Reshaping a minibinder for the ribosomal silencing factor RsfS

The binder covers an extended stretch near the N-terminus of bacterial RsfS, along with a neighbouring surface of strands, loops and helix. It has 64 residues, forming a helix and three strands, and its first strand pairs with the target backbone. All structures and outcomes here are computed predictions, untested by experiment.

Target: MGRITPKRKSGASSASSSALKGAKIRVSRRAVKPAPRKPAPPASQALARDIAGLALTKKAFDVTVMDMRGLSAATDFFVLASAATDIQAKAVVRAIADGLRPKGVRSCHVEGLEHARWILMDYVDVVVHVMQPRVRDYYGLEELWADAPREEVRD

Starting binder: MIEREIIISLDNPTEEEIEEAKEKAYEIIPEVEEEEEKRGYRPPLVLVRVHPKEGMVRAIVIFA

Predicted complex (target, then binder):
């Protein structure tokens, strides 16, 4: 699988530009530098660690928190977790969602749930990646951000 | 590694305007992907986010 893409409609666009007349559209490009300084721990690190712990309750493995601050504009932390099967990956995702819901924390987006080879949960300050091991090795997010400080989370 | 960011800013948007901005971001993403493919990059990650209080739809595409 070459990439994860968001779920889309069939591409039939109404071209309804009138609804966007007041919109300002900016498209930027940035080269990501490999060697950031060590950042101070942020409030969102506790969320990343909570998510990692919830993943472990469904026996996710190789659970890793990556500090993305200064390396990517996308988020503050990645949480990576491996699940051996699609059934386990979905159980991990459900455990995370259910554990955070009583705290009033909800993802703004979930991708890849149908096939569950790579499930993404976007908690804005934390992006969660639940992947089967072969998919995790193939995409190599840890290698792409090799300079990111990281913590392996074990039970 | 290259990050491309698409920001669509709206003044006090309705739900309809936010949904149309999301659709617009999804239309722009292939153009950005094509530009970076010509440079030899391929995207492993696409994020599309909605920030309603700030009137913003933000798409982030990361290329390797």

Each variant is made from, and compared with, the running best, initially the starting binder.

True or false: I29V/P44I is predicted to cost the binder some binding.

Result: False; it gains a great deal and becomes the running best. In the binder's second strand, Pro44 only grazes target Ile4, whereas Ile44 rests against target Met1 and Leu144. Position 29, in the helix, has no lasting contact either way. The added hydrophobic packing is a plausible cause, though neither mutation is tested alone.

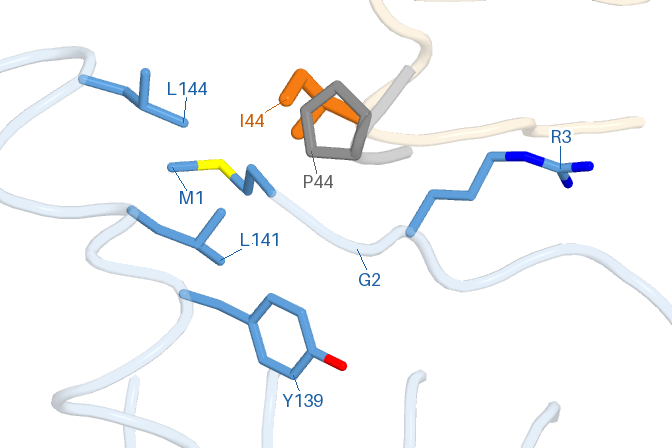
P44I near target Met1 and Leu144, with the old side chain gray, the new one orange and target residues blue. Dashes in these pictures mark polar contacts in a single prediction; some don't hold up in repeat predictions, and the text doesn't count them.

Is the E3Y/E5W variant expected to keep, gain or lose binding?

Result: Likely to lose much of it. In the binder's first strand, Glu3 forms a salt bridge with target Arg30 and hydrogen bonds to Ser72 and the Ala73 backbone, while Glu5 pairs with the target's Ser28 backbone. The variant cannot be placed reliably, so its contacts are unknown. Bulky aromatics may not suit this polar site.

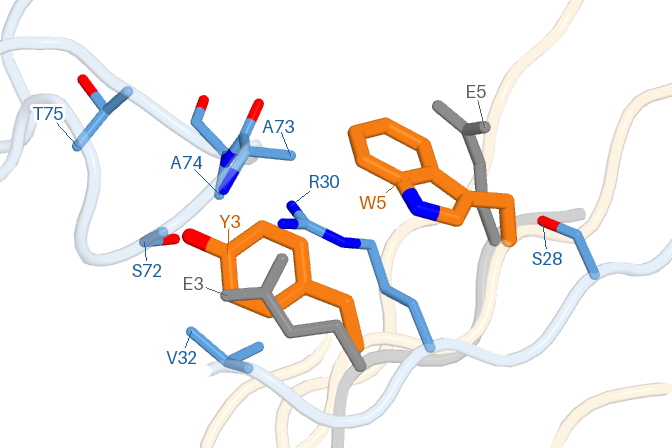
E3Y/E5W laid onto the earlier pose, near target Ser28, Arg30 and Ser72.

Is predicted binding lower or higher after I6D/K24F?

Result: Lower. Ile6, in the binder's first strand, lies against target Val27, and helix residue Lys24 against target Leu20 and Ile25. Both replacements only brush these partners. A carboxylate probably suits the hydrophobic Val27 poorly, but either mutation could be responsible.

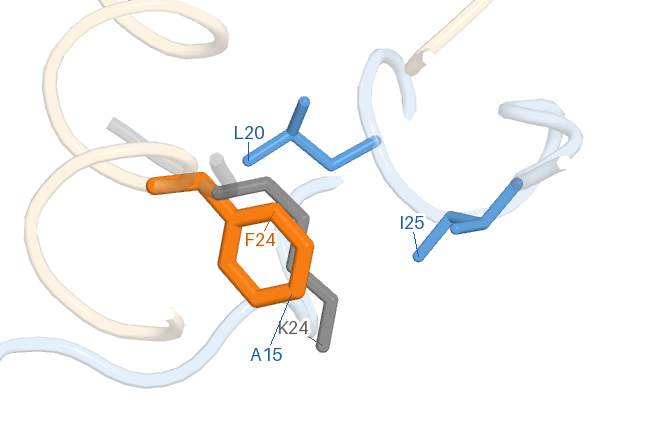
K24F beside target Ala15, Leu20 and Ile25.

True or false: the M1P variant is modelled to bind less tightly than the running best.

Result: False; it binds more tightly and is carried forward. At the binder's N-terminus, proline keeps methionine's contacts with target Leu144 and Trp145 but gives up backbone hydrogen bonding with Val32. Binder Ile28 and Ala64 gain contacts with target Ile25 and Leu144, respectively. The compact ring may let the binder settle more closely.

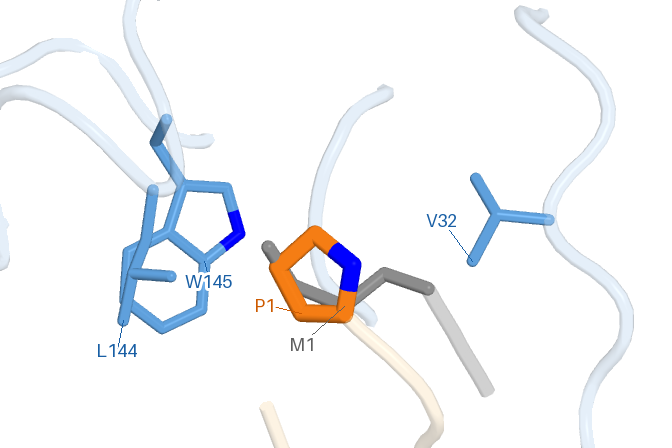
M1P with target Val32, Leu144 and Trp145.

Does the I62T variant show enhanced predicted affinity?

Result: No, diminished. Both side chains touch target Trp145 from the binder's third strand. The smaller, more polar threonine presumably makes a poorer partner for the indole ring.

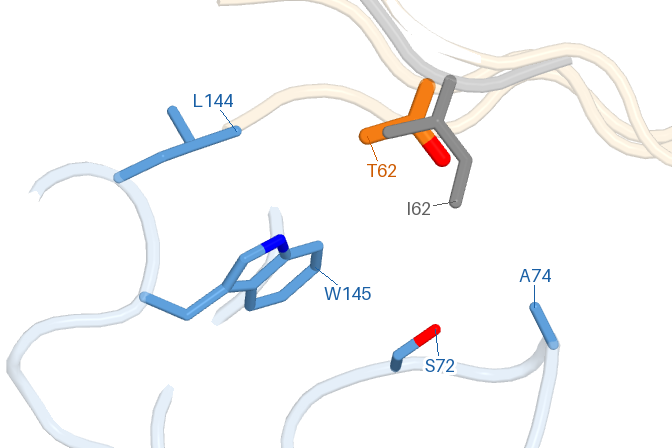
I62T near target Leu144 and Trp145.

True or false: K38G is expected to cost some binding.

Result: False; binding is retained, and the running best stands. This helix position makes no persistent target contact with either residue. Binder Glu3 loses its salt bridge to target Arg30 at no evident cost.

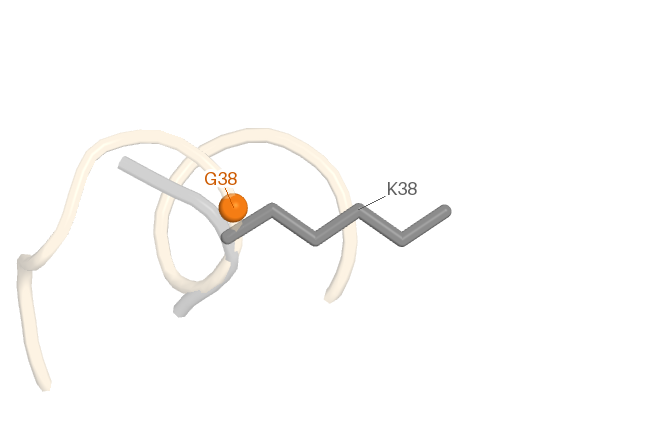
K38G, with no target residue close enough to draw.

Should we expect the V61I variant to keep, gain or lose binding?

Result: Likely to keep it, leaving the running best unchanged. Although next to Ile62 in the binder's third strand, neither residue engages the target, so the extra carbon has little to contribute.

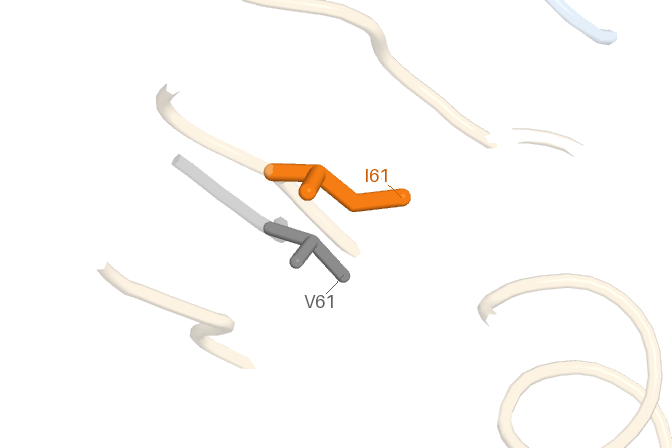
V61I, with no target residue within drawing range.

Is computed binding lower or higher after K24R?

Result: Neither; essentially the same, and the lysine stays. Binder Lys24 here touches target Ile25, while arginine touches Leu20 instead. One long side chain seems to serve as well as the other.

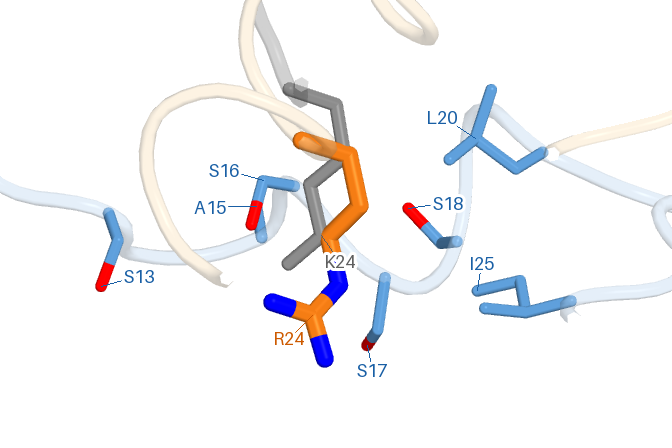
K24R near target Leu20 and Ile25.

True or false: the R49Q variant is predicted to bind less tightly.

Result: True. From the binder's second strand, Arg49 forms a salt bridge with target Asp122 and hydrogen bonds to the Ala74 and Val124 backbones. Glutamine still bonds to Ala74 but loses the Val124 bond and offers Asp122 only a neutral hydrogen bond. The site appears to reward arginine's charge and reach.

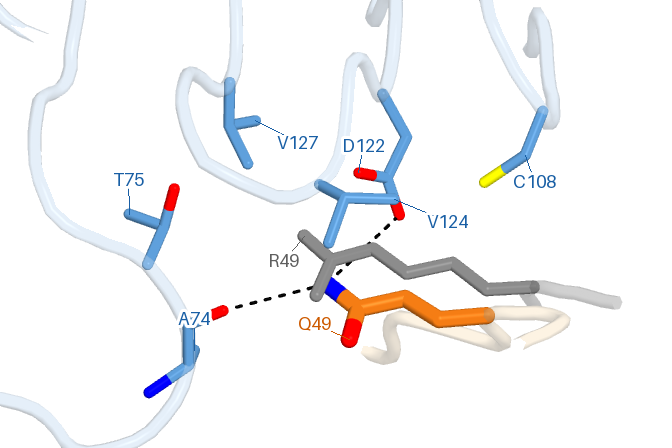
R49Q with target Ala74, Asp122 and Val124.

Does the R4Q/R49Q variant show enhanced affinity in the predictions?

Result: No, greatly diminished. Binder Gln49 now makes only glancing contact with its partners. In the first strand, Gln4 still touches target Arg29 but lacks Arg4's hydrogen bond to the Ser28 backbone. The drop exceeds that of R49Q alone, suggesting that Arg4 helps despite the positive charge of Arg29 nearby.

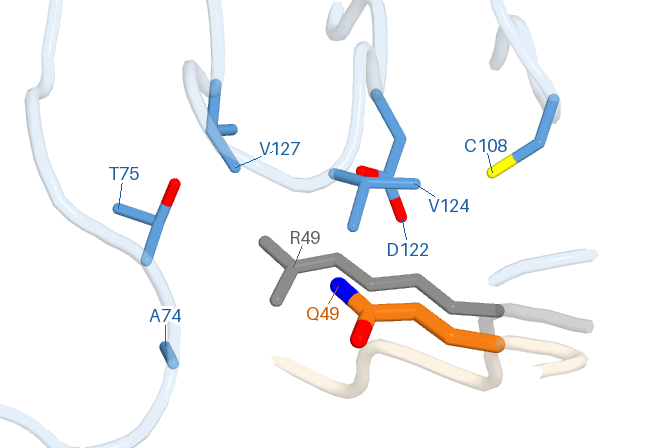
R49Q in the double variant, near target Ala74, Asp122 and Val124.

True or false: E31S would reduce predicted binding.

Result: False; binding is retained, and the running best stays. Neither residue at this helix position holds a contact with the target, which probably explains the tolerance.

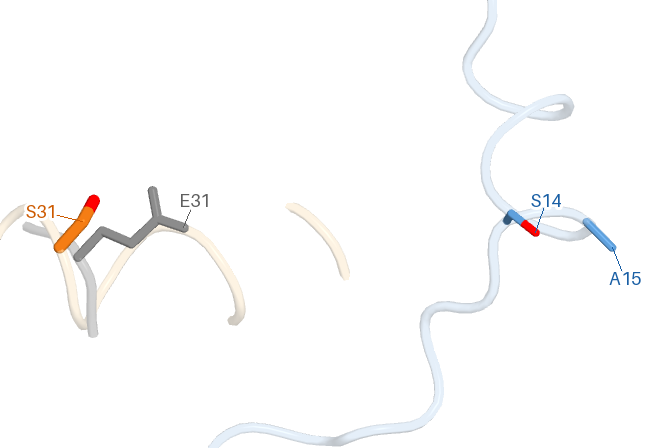
E31S near target Ser14 and Ala15.

Is the E27Q/L45V variant expected to keep, gain or lose binding?

Result: Likely to keep it, and it is not adopted. The binder's helix loses only a faint touch between Glu27 and target Ala12. In the second strand, Leu45 meets target Trp118 and His129, while valine reaches only Trp118. The His129 contact looks dispensable.

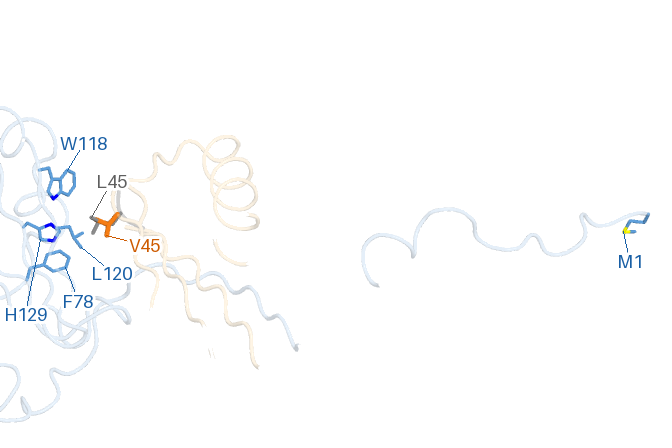
L45V near target Trp118 and His129.

Is modelled binding lower or higher after R4L/L45Y?

Result: Lower. Binder Tyr45 spreads across target Phe78, Trp118, Leu120 and Leu141, and Leu4 touches target Val27 and Arg29. However, the hydrogen bonds from binder Arg4 and Arg58 to the target's Ser28 and Ala73 backbones disappear. The broader packing may not repay these losses, though the two mutations cannot be judged separately.

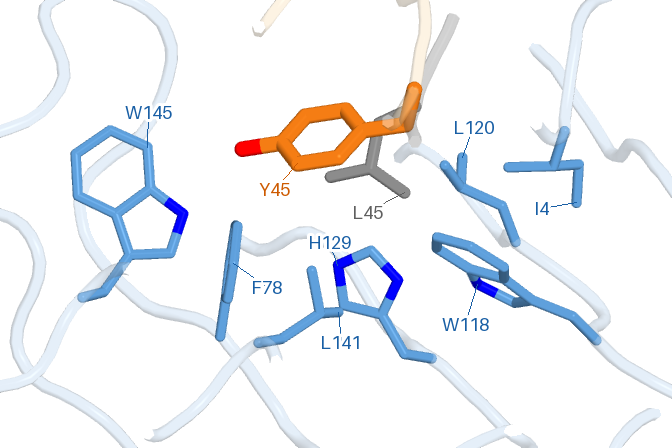
L45Y among target Phe78, Trp118, Leu120 and Leu141.

True or false: the P30G/P43F variant is predicted to bind less tightly.

Result: False; it binds more tightly and becomes the running best. Neither proline has a stable target contact, nor does Gly30 in the helix, but Phe43 in the second strand lies against target Arg3. Binder Arg4 gains contact with target Arg30 as Glu3 loses its bonds there. An aromatic ring suits an arginine neighbour, although removing the helix proline could also contribute.

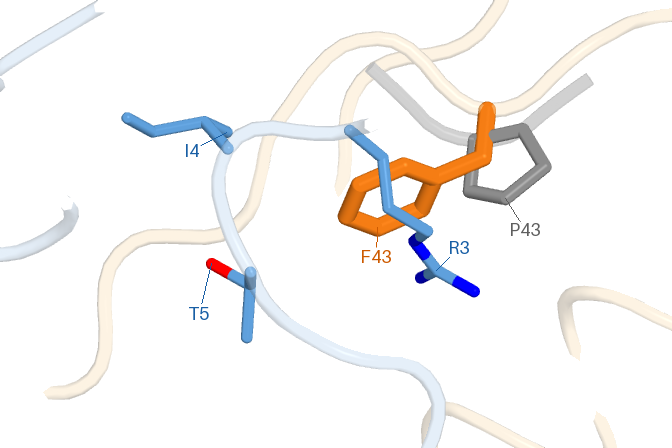
P43F beside target Arg3, Ile4 and Thr5.

Does the K24R/E33I variant show enhanced computed affinity?

Result: No, comparable, and it is set aside. In the binder's helix, position 24 leaves target Leu20 and Ile25 for the like-charged Arg29, and position 33 trades a salt bridge with target Arg3 for contact with Pro6. The pose shifts, and binder Arg4 loses its Ser28 bond while Glu5 pairs with the target's Arg30 backbone. New contacts may offset the lost ones.

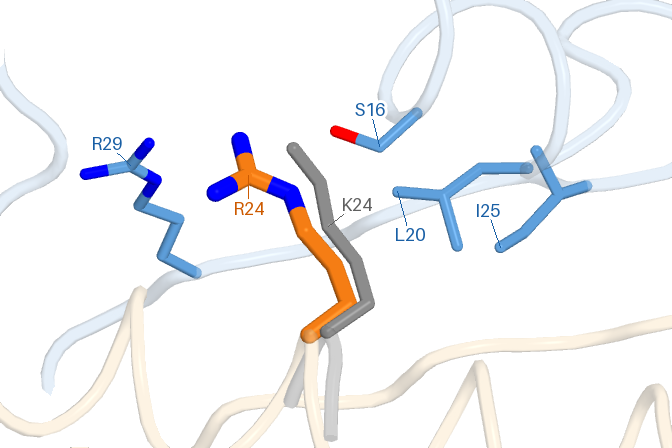
K24R in the double variant, near target Leu20, Ile25 and Arg29.

True or false: E37K is expected to cost some binding.

Result: False; binding is retained, and the running best is kept. Helix residue Glu37 forms a salt bridge with target Lys7, whereas lysine finds no lasting partner. That ion pair apparently contributes little.

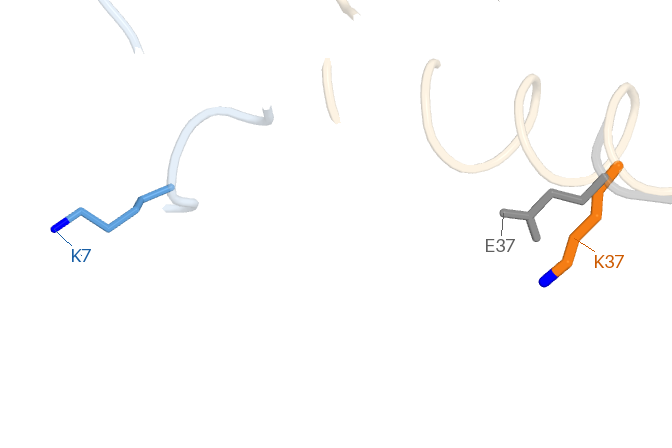
E37K beside target Lys7.

The overall best design carries M1P/I29V/P30G/P43F/P44I. It is predicted to bind far better than the starting binder, with a confidently modelled interface.

Final binder: PIEREIIISLDNPTEEEIEEAKEKAYEIVGEVEEEEEKRGYRFILVLVRVHPKEGMVRAIVIFA

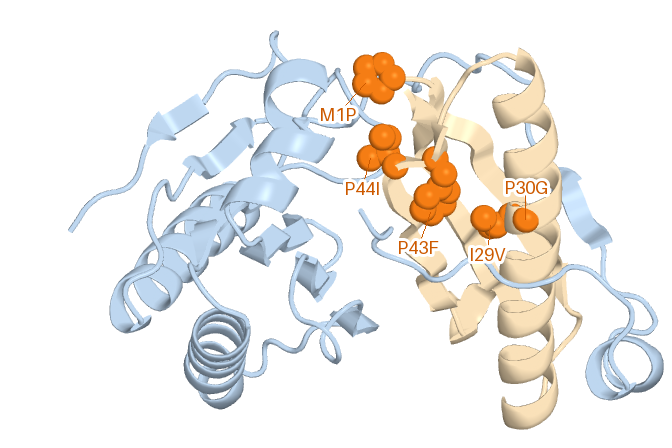
The final complex, with the target pale blue, the binder pale orange and side chains that differ from the start as orange spheres.

The predictions favor a first binder strand that pairs with the target backbone at Lys24, Arg26 and Ser28, with hydrophobic Ile6 and Ile8 against target Val27 and Ile25. They favor nonpolar side chains at binder positions 1, 44 and 62 over target Leu144 and Trp145, a modest aliphatic residue at 45 against Trp118, and possibly an aromatic at 43 beside Arg3. The polar anchors worth keeping are binder Arg49 at target Asp122 and, less certainly, Arg4 at Ser28 and Glu3 at Ser72.

They argue against neutralizing Arg49, putting polar threonine at 62, installing large aromatics at 3 and 5 together, or combining Asp6 with Phe24. Binder positions 31, 37, 38 and 61 tolerate the mutations tried but gain nothing from them.